# Reading a nanobody interface with SSC5D

The target is an SRCR domain of mouse SSC5D, a soluble scavenger receptor cysteine-rich domain-containing protein.

Target sequence: LRLVSGPHGCAGRLEVWHGGRWGTVCDDGWDLRDAAVACRELGCGGALAAPGGARFGPGEGPVWMDDVGCGGGEEALRDCPRSPWGRSNCDHTEDAGLVCT

Starting nanobody, numbered sequentially rather than by an antibody scheme: QLQLVESGGGLVQPGGSLRLSCAASGFTFSTYFDAWVRQPHGKGLEYIATINSKGNFIYYSDSVKGRFTISRDNAKNTLYLQMNSLKPEDTAMYYCARLVIEDNDLTEYKGQGTQVTVSS

Backbone model:
């Protein structure tokens, strides 16, 4: 995982490394439980916000994850329920963001 | 009325220093971060320095790290940016911003900006 285009290293657009390239996460179903898993995986503590609508600007490349449904206790975002990798009808105006503590 | 007002911009020679100020008023939010954001002419916005409301978390972009210092005075509700070793590429409109977190969402408030021009 990485965060880009944000105000600091623990806030920004969330990007996922899959299939040898970086892609984005759709904001459909993106909530604080999902953000908490991502924040913890990044070593950024807990989650404060899970903004959508490309709040930190649109990304590029594939939309790797959609309909992410973490329970909150997962060790990594990739372990959470989701649509199949790359299966999404989202575009980059719907990219998910993350604000950690 | 919610306001952020920047001041302290101007024309300075390369290698010089400037200190920007940002006066905040009318804000009553519980969770927020303050930042300096700059926009060179014809280019996009760049966050360059961030500080939390308590002042105990500070972040700098690589482009200014070691040269710029963000600080705050909570008694005066004022944010500062000390800019040292200025370069022509630092020429930009400088905005202060308050990033407010409510109901799992982020709202950004930004002032009108103050121009900094670094030129010989």
């Amino acid at each position: 995982l990485r965060l880009v285009s944000g105000p600091h290293g623990c806030a920004g657009r969330l990007e996922v490394w899959h299939g040898g390239r970086w892609g984005t996460v759709c904001d459909d179903g993106w909530d604080l439980r999902d953000a908490a898993v991502a924040c913890r995986e990044l070593g950024c503590g807990g989650a404060l916000a899970a903004p959508g609508g490309a709040r930190f600007g649109p990304g590029e490349g594939p939309v790797w994850m959609d309909d992410v449904g973490c329970g909150g206790g997962e060790e990594a975002l990739r372990d959470c329920p989701r649509s199949p990798w790359g299966r999404s009808n989202c575009d980059h105006t719907e990219d998910a963001g993350l604000v950690c503590t | 009325q919610l306001q952020l007002v920047e001041s302290g911009g101007g024309l300075v020679q390369p290698g010089g220093s400037l200190r920007l100020s940002c006066a905040a008023s009318g804000f009553t939010f519980s969770t927020y971060f303050d930042a300096w954001v700059r926009q060179p002419h014809g280019k996009g916005l760049e966050y360059i320095a961030t500080i939390n409301s308590k002042g105990n978390f500070i972040y700098y972009s690589d482009s200014v790290k070691g040269r710029f210092t963000i600080s705050r005075d909570n008694a005066k509700n004022t944010l500062y940016l000390q800019m040292n070793s200025l370069k022509p590429e630092d020429t930009a409109m400088y905005y202060c911003a308050r990033l407010v977190i409510e109901d799992n969402d982020l709202t950004e408030y930004k002032g009108q900006g103050t121009q900094v021009t670094v030129s010989s």

All structures and binding effects described here are computed predictions, not laboratory measurements.

## Around the target's Pro7 and His8

What happens when the starting binder takes F33W and T50V together? The pair is expected to reduce affinity, so the starting design remains the reference, the best so far against which each new design is compared. Binder Phe33 only grazes target His8, while Thr50 rests against target Pro7 and hydrogen-bonds to its backbone. The mutant has no reliable predicted pose. Valine lacks the bonding hydroxyl and tryptophan adds bulk, but either could be responsible.

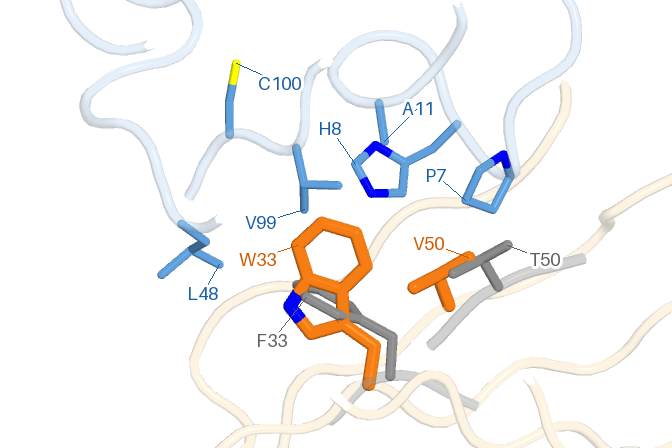
F33W and T50V near target Pro7 and His8, with old side chains in gray, new ones in orange and target residues in blue. Dashes in these pictures mark polar contacts in a single prediction; the text counts only contacts that most of the models share.

How does F57R, which trades a ring for a long, charged side chain, fare? It is far superior by the score and becomes the reference. Binder Phe57 lies against target His8, whereas Arg57 hydrogen-bonds to the backbone of target Thr101, probably helped by its reach. Elsewhere, binder Leu99 meets target Pro7, and binder Asn104 moves from target Leu32 to Ala50. Binder Thr50 loses its hydrogen bond to Pro7, and binder Tyr59 its contact with that proline.

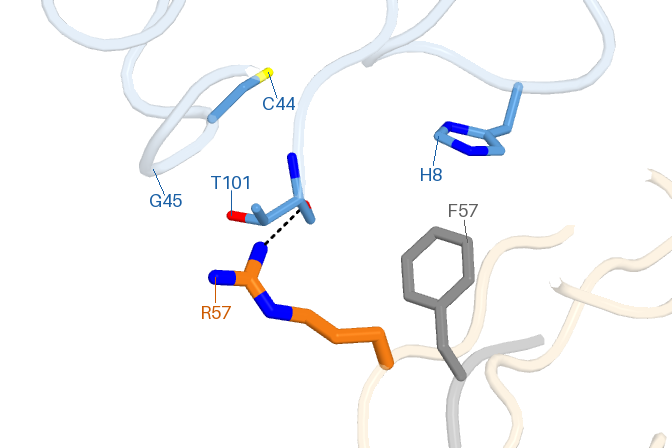
F57R, with target His8 and Thr101.

What if G55S is combined with the reversal R57F? Predicted affinity drops sharply, and Arg57 stays. Binder position 55 has no steady target contact as glycine or serine. Phe57 returns to target His8, the bond to target Thr101 disappears, and most neighboring contacts revert. Losing arginine is the likely cause, although a contribution from Ser55 cannot be excluded.

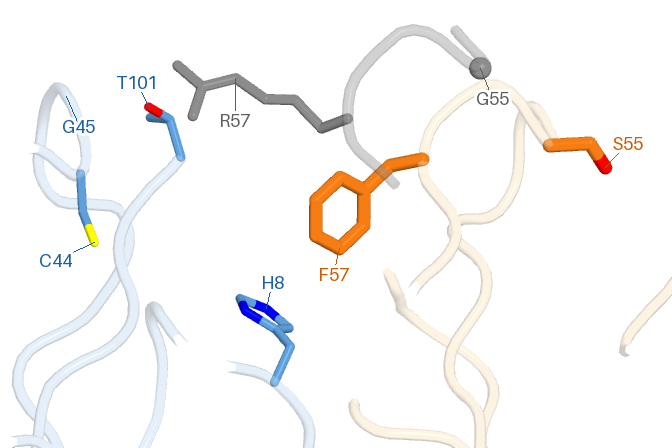
R57F and G55S, with target His8 and Thr101.

Does removing a methyl group through T50S matter? It is expected to enhance affinity greatly, and the reference now carries F57R and T50S. Binder Thr50 touches target Pro7 and His8; Ser50 gives up His8, keeps Pro7 and restores the hydrogen bond to its backbone. Binder Asn104 also shifts from target Ala50 back to Leu32. The smaller, unbranched serine may fit more easily against this loop.

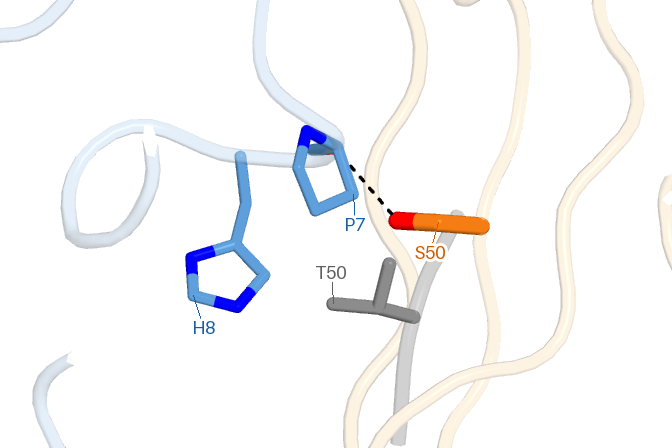
T50S beside target Pro7 and His8.

And serine at a nearby position, Y59S? This design is far inferior by the score. In the reference, binder Tyr59 leans on target His8, and with serine the complex cannot be modelled confidently. Serine is probably too short to replace the ring's broad contact with histidine.

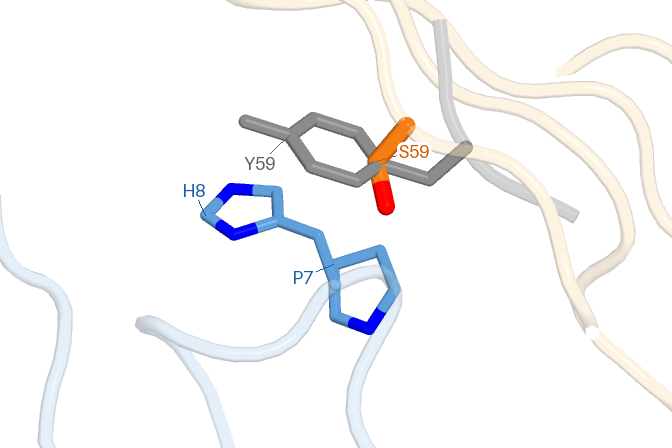
Y59S beside target Pro7 and His8.

## Side chains across the three binding loops

What does a charge do in the binder's third loop, CDR3, with L106D? It is expected to reduce affinity severely. Binder Leu106 nestles against target Phe56 and Val99, while its backbone hydrogen-bonds to target Arg55. No dependable pose emerges for Asp106. Despite the nearby arginine, placing a carboxylate against this hydrophobic patch probably costs too much in lost hydration.

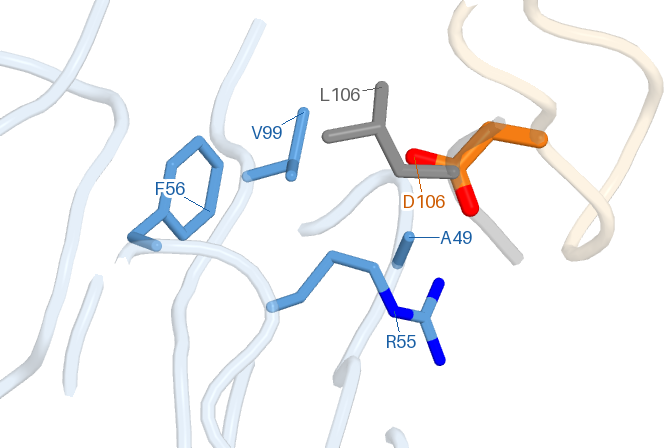
L106D laid onto the earlier design's pose, with target Arg55, Phe56 and Val99.

How does a hydrophobic side chain compare with arginine in R57L? By the score, it is much inferior. The hydrogen bond from binder Arg57 to the target's Thr101 backbone is lost, and Leu57 finds no lasting partner. Like phenylalanine, leucine has no side-chain donor, which suggests that this position rewards reach combined with hydrogen bonding.

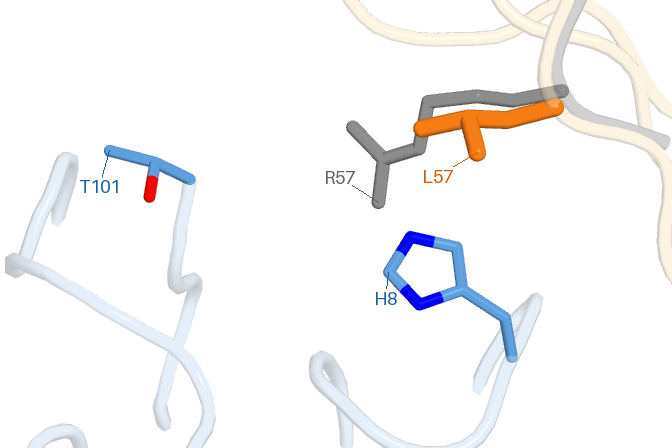
R57L, with target His8 and Thr101.

What follows from Y32D in the binder's first loop? A large reduction in affinity is expected. Binder Tyr32 fits against target Ala11, Leu48 and Val99, and hydrogen-bonds to target His8 and the Cys100 backbone. The aspartate variant cannot be placed with confidence. A short, charged side chain seems poorly suited to a site where tyrosine supplies both a nonpolar surface and a polar tip.

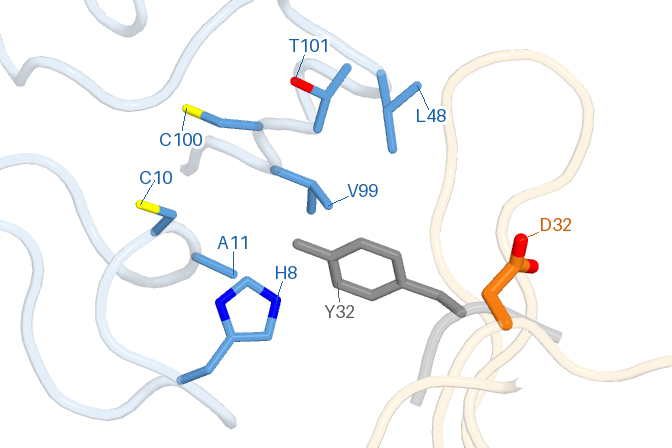
Y32D among target His8, Ala11, Leu48, Val99 and Cys100.

What does an added hydroxyl bring in F33Y? The design is inferior by the score. Either ring at binder position 33 contacts target His8, but with tyrosine, binder Arg57 loses its bond to target Thr101. The cost may therefore be indirect: a mutation can keep its own contact while disturbing another.

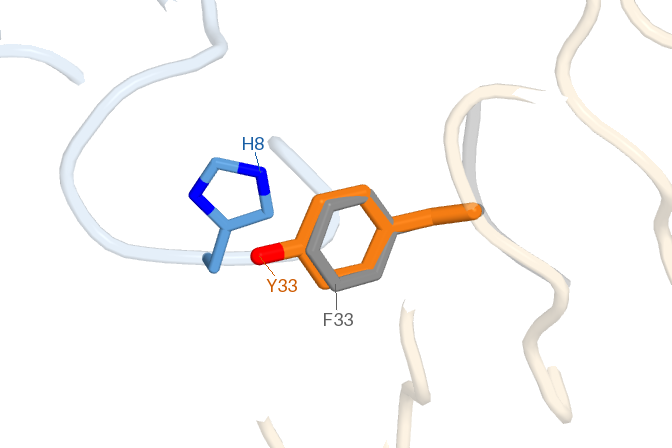
F33Y beside target His8.

Suppose an amide replaces a ring, as in Y59Q? Affinity is expected to fall substantially. Binder Gln59 maintains the contact with target His8 and even adds a hydrogen bond to the target's Gly9 backbone, so the contacts alone do not explain the result. Perhaps a flexible amide supports the histidine less well than a rigid ring does.

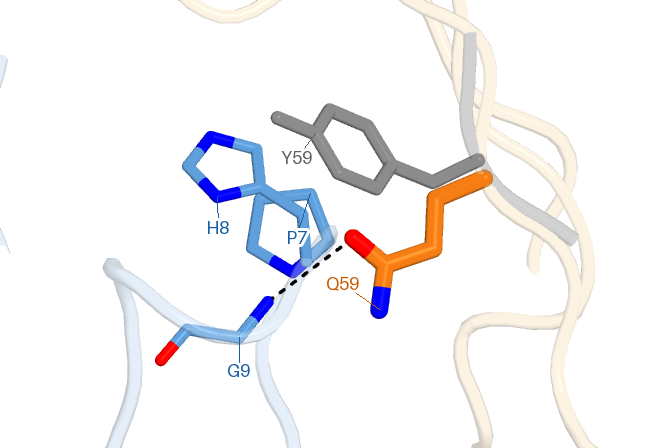
Y59Q, with target Pro7, His8 and Gly9.

What if acidic and hydrophobic side chains trade places through D105I and L106E? The result is far inferior by the score. Isoleucine cannot form the salt bridge that binder Asp105 makes with target Arg55, and glutamate puts a charge where binder Leu106 meets target Phe56 and Val99. The new pose is uncertain. The outcome echoes L106D, but the two mutations' effects cannot be separated.

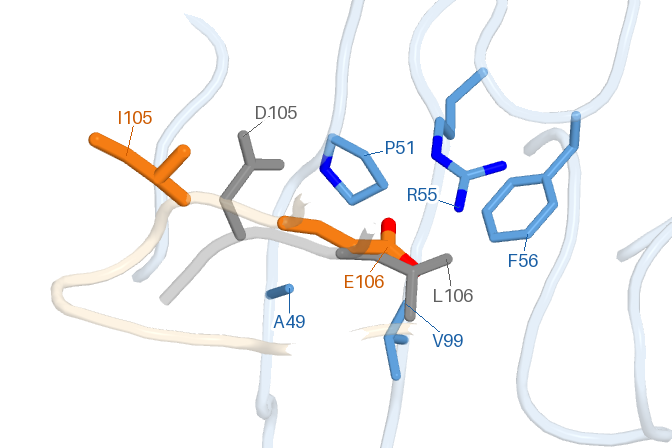
L106E and D105I, with target Arg55, Phe56 and Val99.

Where does the branched side chain of Y59T rank? It is inferior to the reference by the score, though less severely than serine or glutamine. Binder Thr59 still touches target His8, as tyrosine does. Its methyl group may preserve some of the packing without matching a full ring.

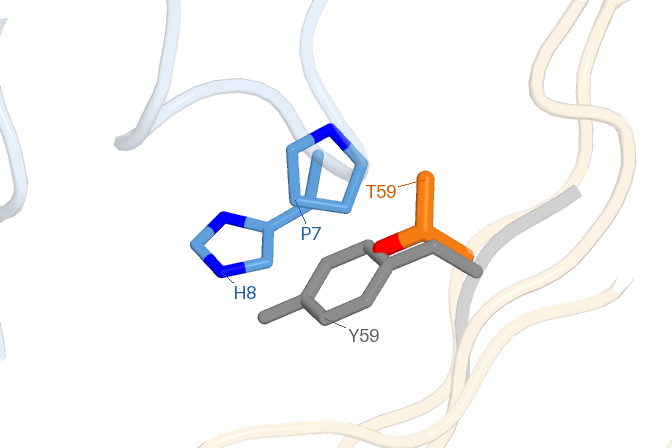
Y59T beside target Pro7 and His8.

## In and around the target's His8 and Leu48 surface

What is the effect of an acid in the binder's second loop, S53E? It is expected to reduce affinity markedly. Neither Ser53 nor Glu53 holds a steady contact with the target, yet binder Tyr32 loses its bond to target His8 and its packing with Leu48 and Val99. Binder Phe33 gains target Pro7, and binder Asn104 gains target Ala50. The binder appears to settle differently, with new contacts that do not repay the losses.

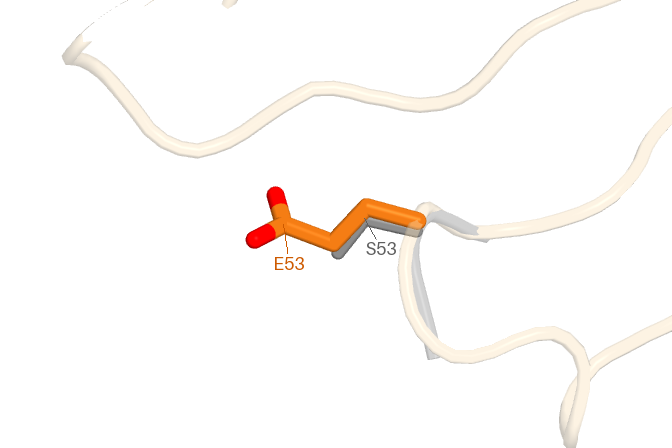
S53E with the old binder laid onto the new pose and no target residue near enough to draw.

How do Y32H and D105S perform together? They are far inferior by the score, and no trustworthy pose is found. Histidine at binder position 32 is aromatic but may not span tyrosine's distance to target His8 and Cys100. Serine at binder position 105 lacks the charge that pairs with target Arg55. Either loss, or both, could matter.

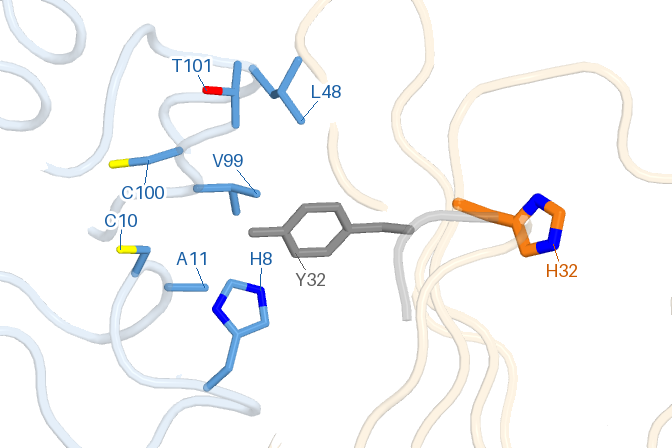
Y32H among target His8, Ala11, Leu48, Val99 and Cys100.

What changes when F33L swaps an aromatic side chain for an aliphatic one? A steep loss of affinity is predicted. Binder Phe33 contacts target His8, whereas Leu33 contacts Pro7 instead. A flat ring probably suits the histidine better, although F33Y shows that having a ring is not sufficient.

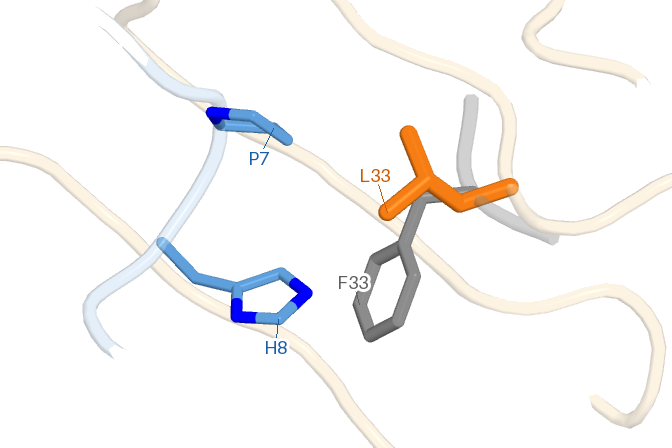
F33L beside target Pro7 and His8.

Does introducing a ring with N104F make a difference? The design is about level by the score, so the reference keeps asparagine. Both Asn104 and Phe104 of the binder rest on target Leu32. This contact apparently tolerates quite different chemistry without rewarding extra hydrophobic surface.

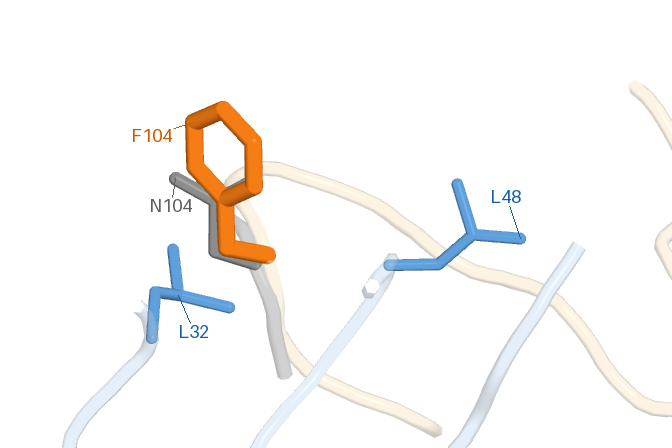
N104F, with target Leu32 and Leu48.

What about Y32F, which removes only a hydroxyl? It is expected to reduce affinity greatly, and its pose is unresolved. Phenylalanine could in principle still cover target Ala11, Leu48 and Val99, but it cannot make binder Tyr32's hydrogen bonds to target His8 and Cys100. Together with the aspartate variant, this suggests that the site wants a hydroxyl held at tyrosine's full reach.

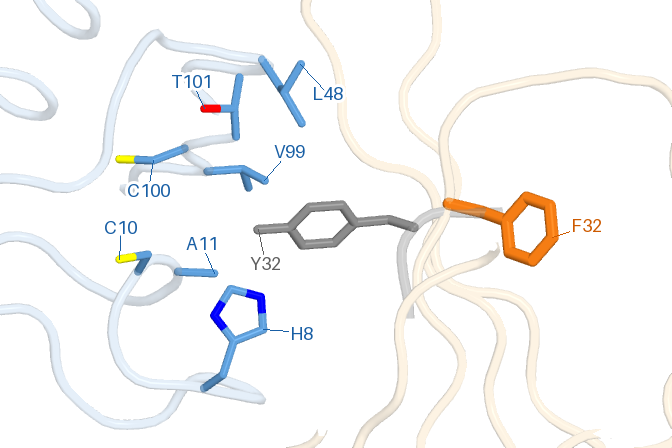
Y32F among target His8, Ala11, Leu48, Val99 and Cys100.

## The target's Phe56 and Pro7 loops

How does CDR3 respond to D105E with E108I? The pair is expected to enhance affinity, and both join F57R and T50S in the reference. Binder Glu105 has no steady contact, giving up aspartate's salt bridge to target Arg55, while Ile108 reaches target Phe56, which Glu108 does not. Binder Leu99 also meets Phe56, binder Leu106 exchanges target Val99 for Pro51, and binder Asn104 hydrogen-bonds to the target's Leu48 backbone. Hydrophobic packing around Phe56 plausibly outweighs the lost salt bridge, but neither mutation is tested alone.

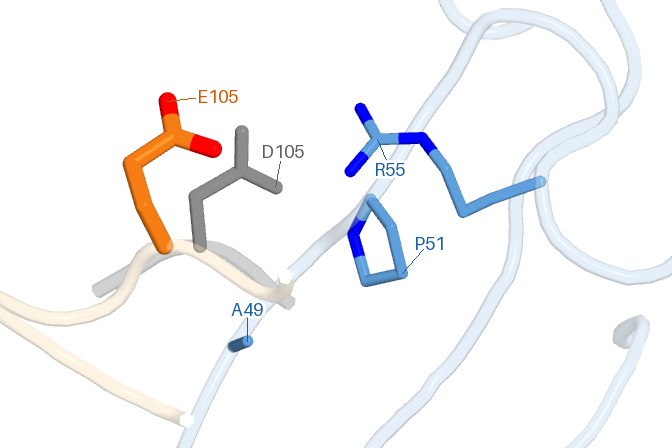
D105E, with target Ala49, Pro51 and Arg55.

What comes of two conservative mutations, S50T and Y59F? The design is inferior by the score, and neither is kept. Binder Thr50 retains serine's packing and hydrogen bond with target Pro7, and Phe59 retains tyrosine's contact with target His8. Farther away, however, binder Leu99 and Ile108 both lose target Phe56. A small shift in how the binder sits may be responsible, though it cannot be assigned to either mutation.

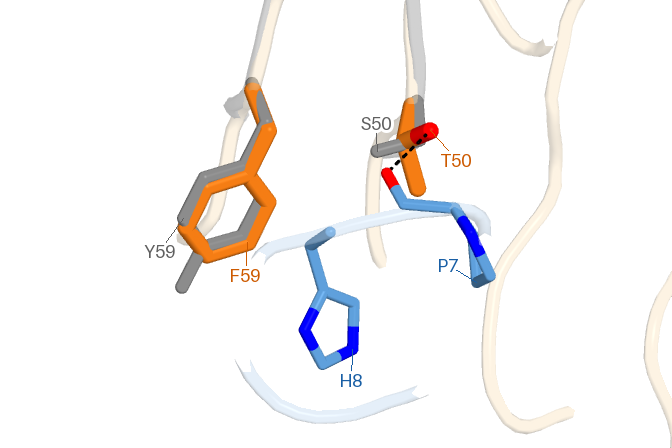
S50T and Y59F beside target Pro7 and His8.

## The whole interface

The best design overall carries T50S, F57R, D105E and E108I, and is far superior to the start by the score, with a confidently predicted interface.

Its sequence: QLQLVESGGGLVQPGGSLRLSCAASGFTFSTYFDAWVRQPHGKGLEYIASINSKGNRIYYSDSVKGRFTISRDNAKNTLYLQMNSLKPEDTAMYYCARLVIEDNELTIYKGQGTQVTVSS

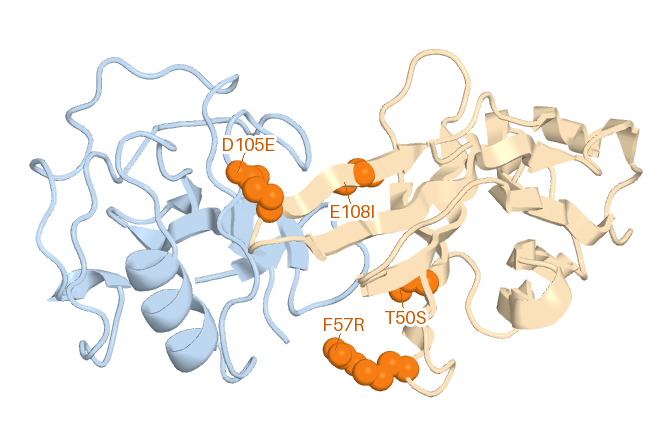
The final complex, with the target in pale blue, the binder in pale orange and side chains that differ from the start as orange spheres.

The predictions favor a binder with tyrosine at position 32, its ring against target Ala11, Leu48 and Val99 and its hydroxyl bonded to His8 and the Cys100 backbone. Around the target's Ser5 to His8 loop, they favor binder Phe33 and Tyr59 on the histidine and a small Ser50 bonded to the Pro7 backbone. Binder Tyr47 also covers this loop, though it is never varied. At binder position 57, they favor arginine, a long donor that reaches the target's Thr101 backbone.

Around target Phe56, the preferred side chains are hydrophobic: binder Leu99, Leu106 and Ile108. Binder position 104 accepts asparagine or phenylalanine, and the salt bridge from position 105 appears dispensable when Ile108 is present.

The predictions argue against acids at binder positions 32, 53 and 106, against removing Tyr32's hydroxyl or adding one to Phe33, and against nonaromatic side chains at 33 and 59 or hydrophobic ones at 57.